# Side-chain changes in a minibinder against an endostatin domain protein

A loop phenylalanine lay in the target site, its aromatic ring set against the second helix of an 83-residue minibinder. The target was a chordate collagenase NC10/endostatin domain-containing protein. Every structure and binding effect described here was computed, not measured.

Target sequence: MAFLLSFLQLHLVALNLPFSAGLTATYRAFLSSHLQDLATVVRKTDRYNLPIVNLKGEMLFHNWESIFKGNGGEFNINVPIYSFDGRNVMTDPSWPQKVIWHGSTANGIRMVSNYCEAWHTSDLAAMGQASPLKKGKLLDQKAYSCSNQFIVLCIENSFVSDPQGK

Starting binder: VTAFDMLSPEQLAEVRRRAAVQLRGLEAARRPFLERLANSENLTPEEVGLLRRFLTAADFMREVARRRAAGDYSPPLAYYKPR

Predicted starting complex, target first:
């Protein structure tokens, strides 16, 4: 069983709730918030047995839990991360900063007050945890100003309705 | 080489099942954006541009899901779409 790890940054869609609401039934943002740790964004029963892949089906991680094993979410940098419309985020000029937002520690736990007020502010003084992608780590985290226009990654929504819960 | 080449038949069956669910979810997700676009006289050019980009992305993801649901694990042609 494989999750599609599709990485989309719709510049204003992730920050504009009306435009993003239609995708929440099929995808979840790779973000911590005041109500959720990043590590829990995927349903518990799906965290160990499903590879994480890009849009071409190339493996980024053996499973969800391997992202949070303390090595900073290390992946093969030669495996591209694609946007929803098939562009390679590592090379496309639409993302001049090759940095992803997430708001968490290397273990996928929310960093208190470091998730841009649940991703509702771009205030220069507000802070969020983010990771540059060039080192091949999703969670090589540092604090950045929420005024930065970084990438928001998305993962297939595993919280589909029962009886399909596996 | 993809992860799909390394999956068991049972794992591939689950991929196809989830893709079918994704396909219906993406169909449902695009309707409110089409309705917003149909009423575009109340939208700025920037807002229309955002809606069109979202619908393009949703259509691309629908094609990926459609292929996988049919057992076709190849990506769509568009590896690069300049804007």
């Amino acid at each position: 069983m494989a999750f599609l790890l599709s990485f989309l940054q719709l510049h204003l869609v992730a920050l504009n709730l009306p435009f993003s609401a239609g995708l929440t039934a099929t995808y979840r943002a790779f973000l911590s918030s005041h109500l959720q740790d990043l590590a829990t964004v995927v349903r518990k029963t799906d965290r160990y047995n499903l590879p994480i892949v890009n849009l071409k089906g190339e493996m980024l991680f053996h499973n969800w839990e391997s992202i949070f094993k303390g090595n900073g979410g290390e992946f093969n940098i030669n495996v591209p991360i694609y946007s929803f419309d098939g562009r390679n985020v590592m090379t496309d000029p639409s993302w001049p900063q090759k940095v992803i937002w997430h708001g968490s520690t290397a273990n996928g736990i929310r960093m208190v007050s470091n998730y841009c007020e649940a991703w509702h502010t771009s205030d220069l003084a507000a802070m969020g945890q983010a990771s540059p992608l060039k080192k091949g780590k999703l969670l090589d985290q540092k604090a950045y100003s929420c005024s930065n226009q970084f990438i928001v990654l998305c993962i297939e929504n595993s919280f589909v309705s029962d009886p399909q819960g596996k | 080489v993809t992860a799909f080449d390394m999956l068991s038949p049972e794992q591939l069956a689950e991929v196809r099942r989830r893709a079918a669910v994704q396909l219906r979810g993406l169909e449902a997700a695009r309707r409110p954006f089409l309705e917003r676009l149909a009423n575009s006289e109340n939208l700025t050019p920037e807002e229309v541009g955002l809606l069109r980009r979202f619908l393009t992305a949703a259509d691309f993801m629908r094609e990926v899901a459609r292929r996988r649901a049919a057992g076709d694990y190849s990506p769509p042609l568009a590896y690069y779409k300049p804007r």

Each mutant was made from the best design so far, called the incumbent, and compared with it.

Mutant 1. With Tyr79→His and Lys81→Arg, predicted binding came out weaker than for the incumbent. The original loop residues had only grazed the target's Gly86 and Arg87, respectively. The mutant could not be placed reliably on the target, and such marginal contacts did not explain the loss.

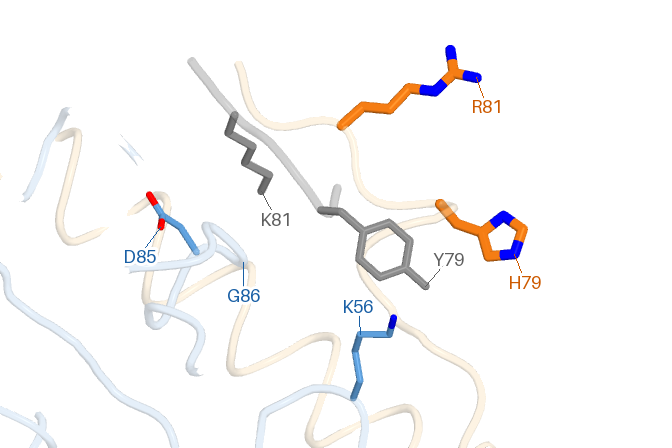
Tyr79→His and Lys81→Arg overlaid on the earlier pose, with old side chains gray, new ones orange, and target Lys56, Asp85 and Gly86 blue. These views use one predicted model apiece and draw its polar contacts as dashes; a bond that most other predictions lack is treated as absent in the text.

Mutant 2. Computed against the incumbent, Ala3→Asp with Arg68→Ile was negative for binding. Ala3 had touched target Met59 and shared a backbone hydrogen bond with Gly57, while Arg68 had bonded to the backbone of target Leu55. No dependable pose emerged. An isoleucine side chain cannot donate that bond, though the new charge at position 3 may also have mattered.

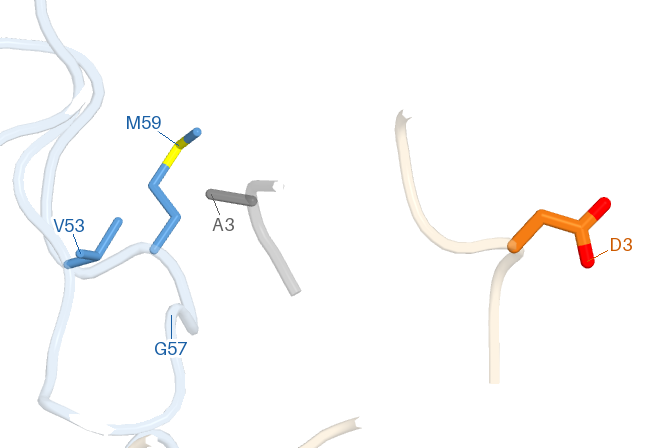
Ala3→Asp overlaid on the earlier pose, near target Val53, Gly57 and Met59.

Mutant 3. Leu51→Phe with Phe54→Leu was a predicted loss for binding. In the second helix, Phe54 had rested against target Leu23, whereas Leu51 had no consistent partner. The mutant's placement was uncertain, and either removing one ring or adding the other could have been responsible.

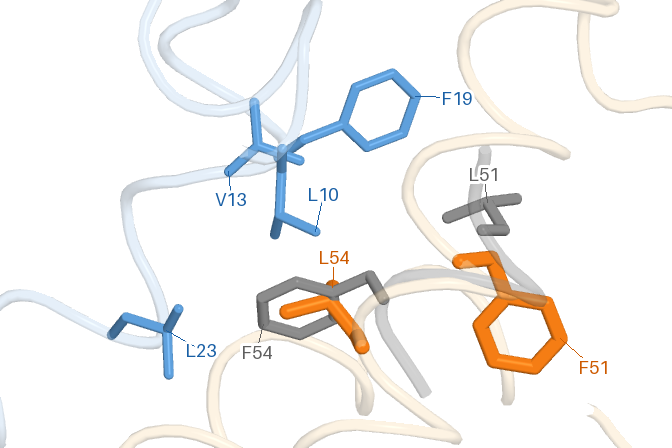
Leu51→Phe and Phe54→Leu overlaid on the earlier pose, near target Leu10, Val13, Phe19 and Leu23.

Mutant 4. Arg17→Lys with Met61→Phe gave a binder expected to be looser than the incumbent. Arg17, in the first helix, had no lasting contact, but Met61, in the second, had nestled against target Leu55 and the loop phenylalanine, Phe84. A rigid ring may have fitted poorly there, although the pose was unresolved and neither change was tested alone.

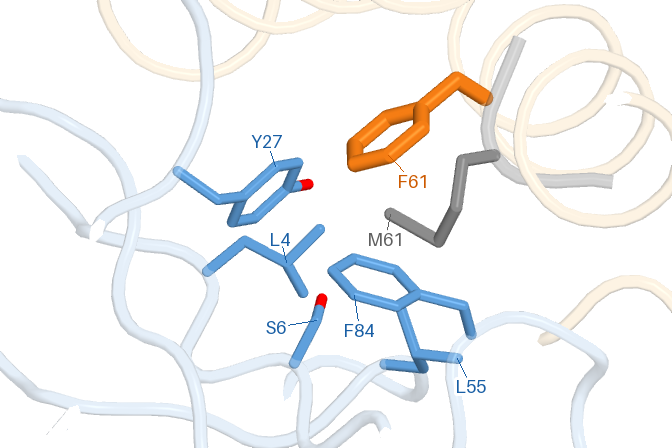
Met61→Phe overlaid on the earlier pose, near target Tyr27, Leu55 and Phe84.

Mutant 5. With Phe60→Thr and Arg68→Glu, modelled binding came out weaker. Phe60 had spread from the second helix across target Leu55, Phe84, Asp85 and Gly86. No trustworthy pose remained, but both changes were plausible costs: threonine offers much less nonpolar surface, and glutamate cannot replace arginine as a donor to the Leu55 backbone.

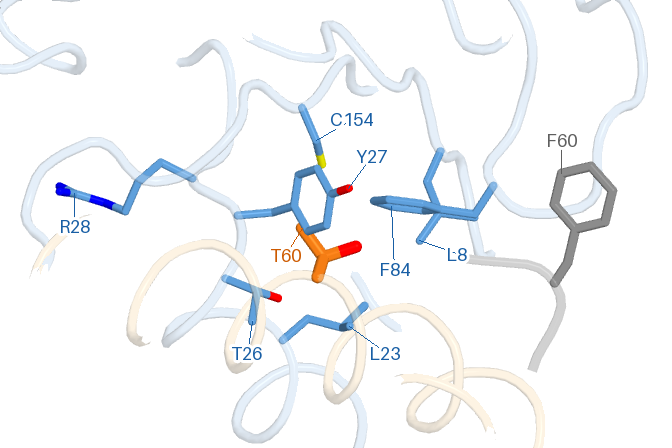
Phe60→Thr overlaid on the earlier pose, with target Leu23, Tyr27 and Phe84.

Mutant 6. Computed against the incumbent, Met61→Leu alone was negative for binding. Methionine's contacts with target Leu55 and Phe84 gave way to an unsettled pose. Since both side chains are hydrophobic, the likely issue was shape, with branched leucine lacking methionine's reach and flexibility in this setting.

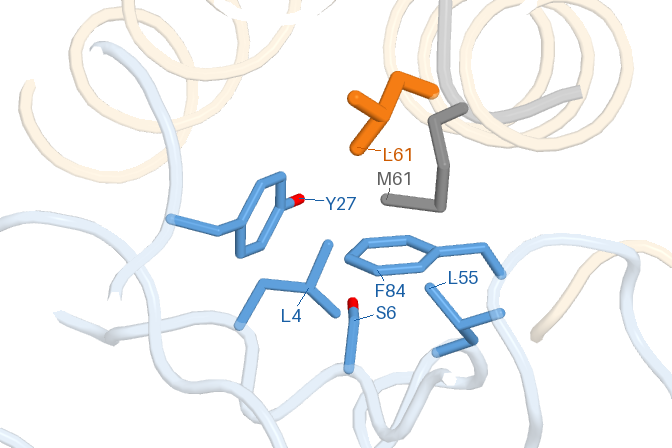
Met61→Leu overlaid on the earlier pose, near target Tyr27, Leu55 and Phe84.

Mutant 7. Phe33→Gly was a loss for predicted binding. The ring had projected from the first helix onto target Phe19, and without it the binder found no well-defined position. Glycine removes nonpolar surface and tends to destabilize helices, so either effect could have contributed.

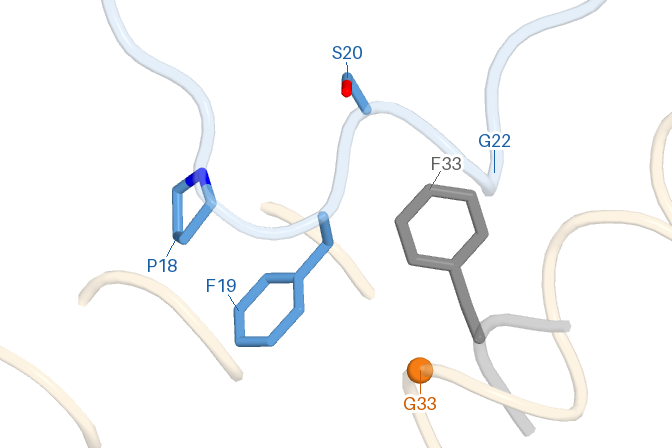
Phe33→Gly beside target Pro18, Phe19, Ser20 and Gly22.

Mutant 8. Gly25→Arg with Pro32→Arg gave a binder predicted to be tighter, and both first-helix changes were carried forward. Gly25 had only brushed target Thr26, and Pro32 had no regular partner. Arg25 lightly touched target Ala25, Thr26, Val160 and Ser161, while Arg32 just reached Ala21. The binder shifted, bringing its Phe33 onto target Leu23 and its Phe54 onto Ala14. Replacing two poor helix formers may have helped as much as these contacts.

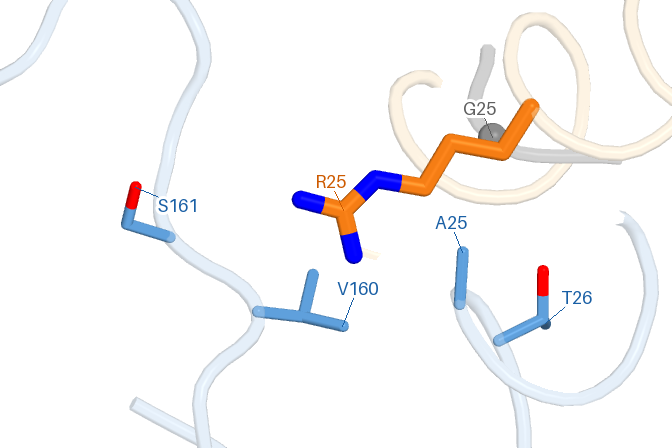
Gly25→Arg beside target Ala25, Thr26, Val160 and Ser161.

Mutant 9. With Ala3→Ile, predicted binding came out far stronger, and the change was kept. This loop residue retained its backbone hydrogen bond to target Gly57 and added packing against Pro51, Val53 and Gly57, probably covering a nonpolar patch beyond alanine's reach. As the pose moved, binder Arg18 met target Phe159, while the recently gained contacts with Leu23 and Ala14 lapsed.

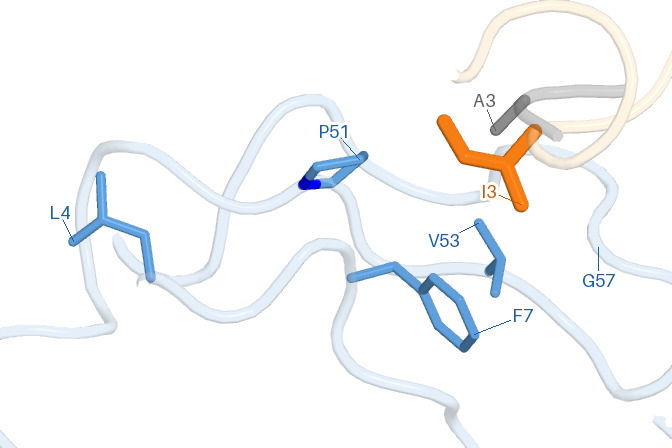
Ala3→Ile beside target Pro51, Val53 and Gly57.

Mutant 10. Computed against the incumbent, Met61→Ser was strongly negative for binding. Methionine had by then been touching target His11, Leu55 and Phe84, and the mutant had no reliable placement. Short, polar serine presumably left this largely hydrophobic surface unfilled.

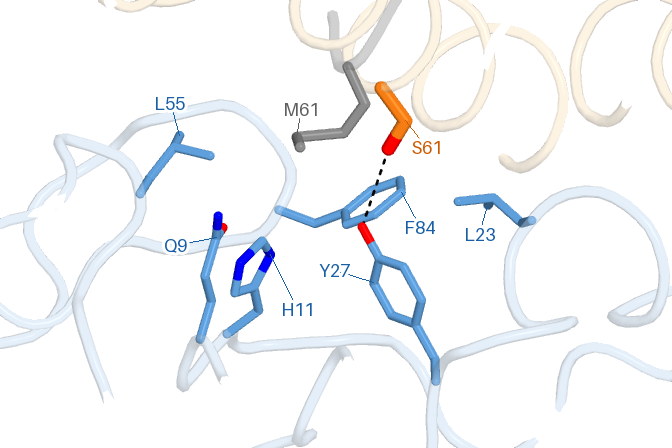
Met61→Ser beside target His11, Tyr27, Leu55 and Phe84.

Mutant 11. Leu50→Val with Pro75→Asp was a predicted gain for binding and became the incumbent. In the binder's second helix, Leu50 had skimmed target Asn16, whereas valine sat against Leu10 and Pro18. In the following loop, Pro75 had touched target Leu55 and Lys56; aspartate kept only Lys56 but formed a salt bridge with it. The pose shifted, adding a hydrogen bond from binder Gln22 to the target's Thr26 backbone, while binder Phe54 left Phe19 and Val64 left Leu55. Neither change could be credited alone.

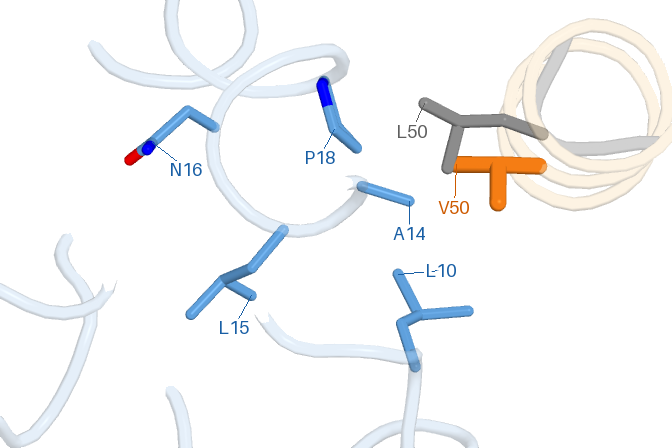
Leu50→Val beside target Leu10, Asn16 and Pro18.

Mutant 12. Thr2→Glu with Arg25→Ala gave a binder expected to be looser. Arg25 had been hydrogen-bonding to the backbone of target Ala25, Asn157 and Phe159; alanine preserved only the packing against target Ala25 and Thr26. Those missing bonds were a likely cause, but Glu2 also traded threonine's contact with target Gly57 for glancing ones along Lys56 to Glu58.

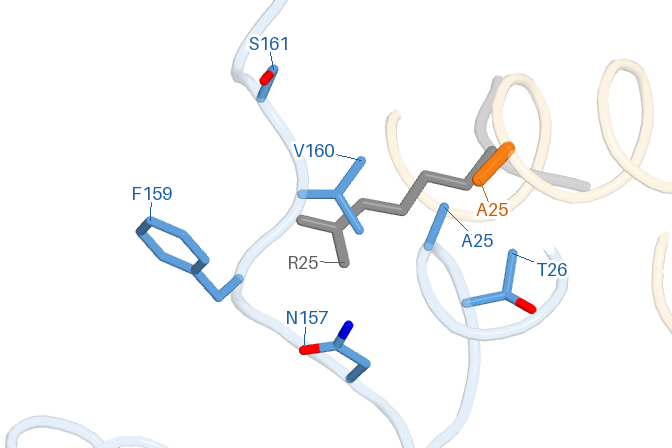
Arg25→Ala beside target Ala25, Thr26, Asn157 and Phe159.

Mutant 13. With Phe54→Leu and Met61→Leu, predicted binding came out about equal, and the incumbent stayed. Phe54 had contacted target Phe7, Leu10, Pro18, Leu23 and Phe84, whereas leucine met Phe19 and Leu23. Position 61 kept target Phe84 but exchanged Leu5 and Leu55 for Tyr27. Alternative hydrophobic packing apparently compensated. Met61→Leu had been unfavorable in the starting design, so its effect seemed to depend on its surroundings.

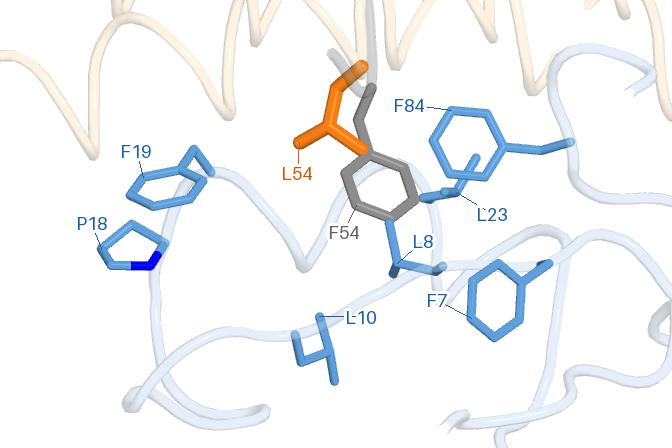
Phe54→Leu among target Phe7, Leu10, Pro18, Phe19, Leu23 and Phe84.

Mutant 14. Computed against the incumbent, Val15→Leu with Phe54→Trp was flat for binding and was not kept. Position 15, in the first helix, touched target Met1 either way. Tryptophan retained target Pro18, Leu23 and Phe84 and took up Leu8 in place of Phe7 and Leu10, while binder Arg36 lost target Leu17. The patch seemed to accept a larger ring without rewarding it.

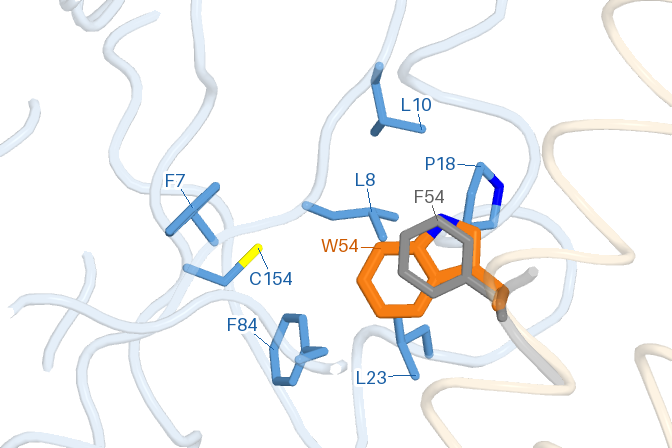
Phe54→Trp among target Leu8, Pro18, Leu23 and Phe84.

Mutant 15. Glu47→Ser with Pro76→Ile was a large loss for predicted binding. Glu47 had leaned from the second helix on target Leu17, which serine failed to hold, and isoleucine only grazed target Leu55, where proline had packed. Binder Gln22 lost its hydrogen bond to target Thr26, and binder Leu26 and Arg32 lost Thr26 and Ala21, respectively. A shorter side chain and a less rigid loop may together have loosened the wider interface.

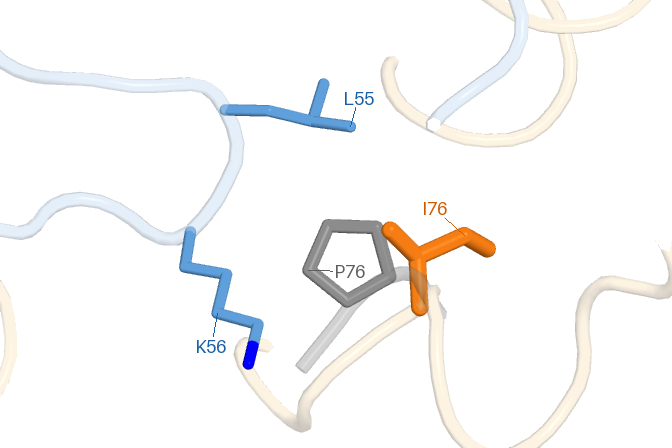
Pro76→Ile beside target Leu55 and Lys56.

Mutant 16. Leu26→Val with Asp75→Leu gave a binder modelled as on par with the incumbent, which was retained. Valine dropped the contact with target Thr26, and Leu75 replaced the salt bridge with packing against target Leu55, Lys56 and Tyr82. In the shifted pose, binder Gln22 lost target Thr26 and Glu156, but new contacts formed with target Gly22, Phe19 and Gly86. The salt bridge thus appeared replaceable, perhaps offset by the added packing.

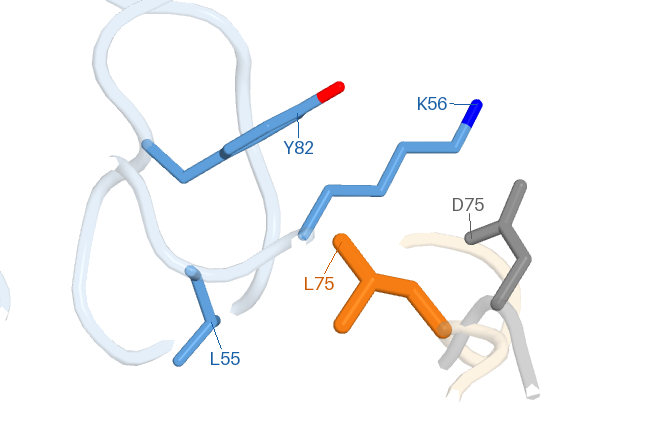
Asp75→Leu beside target Leu55, Lys56 and Tyr82.

Mutant 17. With Arg68→Trp and Asp75→Trp, computed binding came out weaker. Trp68 lay against target Gly57 without arginine's bond to the Leu55 backbone. Trp75 covered target Leu55, Lys56, Tyr82 and Gly86 but made no salt bridge. Because mutant 16 had tolerated losing that bridge, suspicion fell on position 68, although tryptophan's bulk at 75 and rearranged contacts elsewhere remained possible causes.

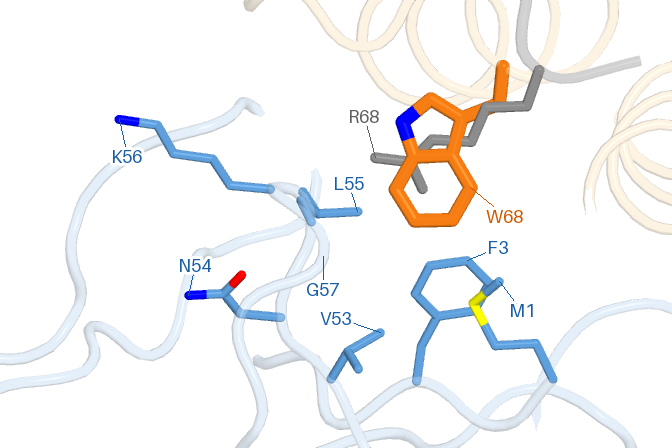
Arg68→Trp beside target Leu55, Lys56 and Gly57.

Mutant 18. Computed against the incumbent, Ile3→Gly was negative for binding. Packing against target Met1, Pro51 and Val53 disappeared, and the backbone hydrogen bond moved from target Gly57 to Lys56. Neighboring binder Thr2 also lost Gly57. A backbone bond alone apparently could not stand in for a hydrophobic anchor.

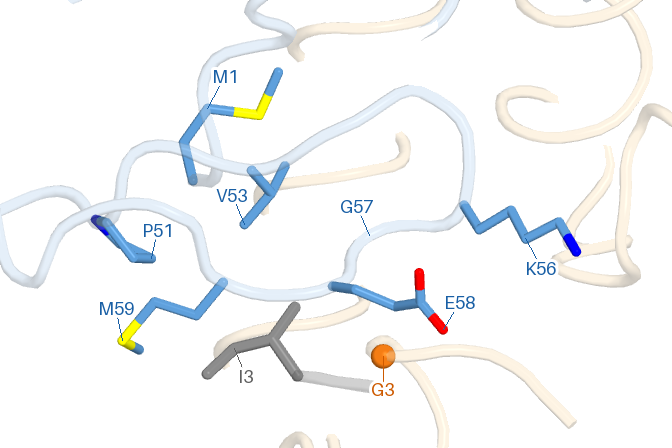
Ile3→Gly beside target Met1, Pro51, Val53, Lys56 and Gly57.

The best design overall was mutant 11, carrying Ala3→Ile, Gly25→Arg, Pro32→Arg, Leu50→Val and Pro75→Asp. Its predicted binding ranked far above that of the start, and its interface was modelled with confidence.

Final binder: VTIFDMLSPEQLAEVRRRAAVQLRRLEAARRRFLERLANSENLTPEEVGVLRRFLTAADFMREVARRRAAGDYSDPLAYYKPR

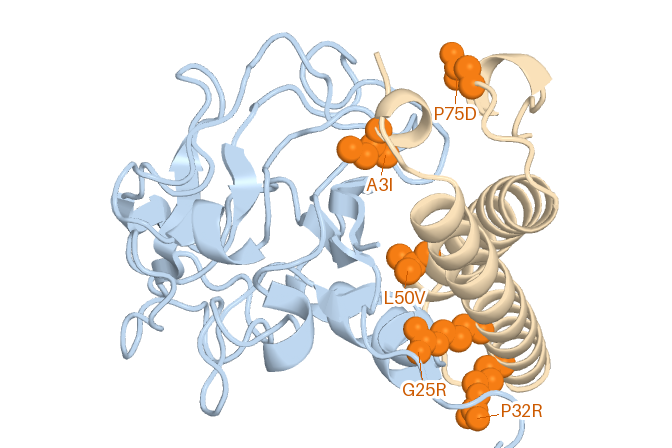
The final complex, with the target pale blue, the binder pale orange, and side chains differing from the start as orange spheres.

The predictions favored a binder that covered the target's nonpolar patches. The clearest cases were isoleucine at binder position 3, against target Pro51 and Val53, and flexible methionine at 61, against target Leu55 and Phe84. Phenylalanine at 33 also outperformed glycine. Paired changes gave less direct support for an aromatic ring at 60, valine at 50 and a sizable hydrophobic residue at 54, where leucine and tryptophan were tolerated in some combinations.

Around this packing, the predictions favored arginines at binder positions 25 and 68, both able to donate hydrogen bonds to the target's backbone, with Arg32 accompanying the former. Position 75 accepted either aspartate or leucine beside target Lys56. The computed results argued against glycine at 3 or 33, and most strongly against serine at 61 or the combination of Glu47→Ser and Pro76→Ile.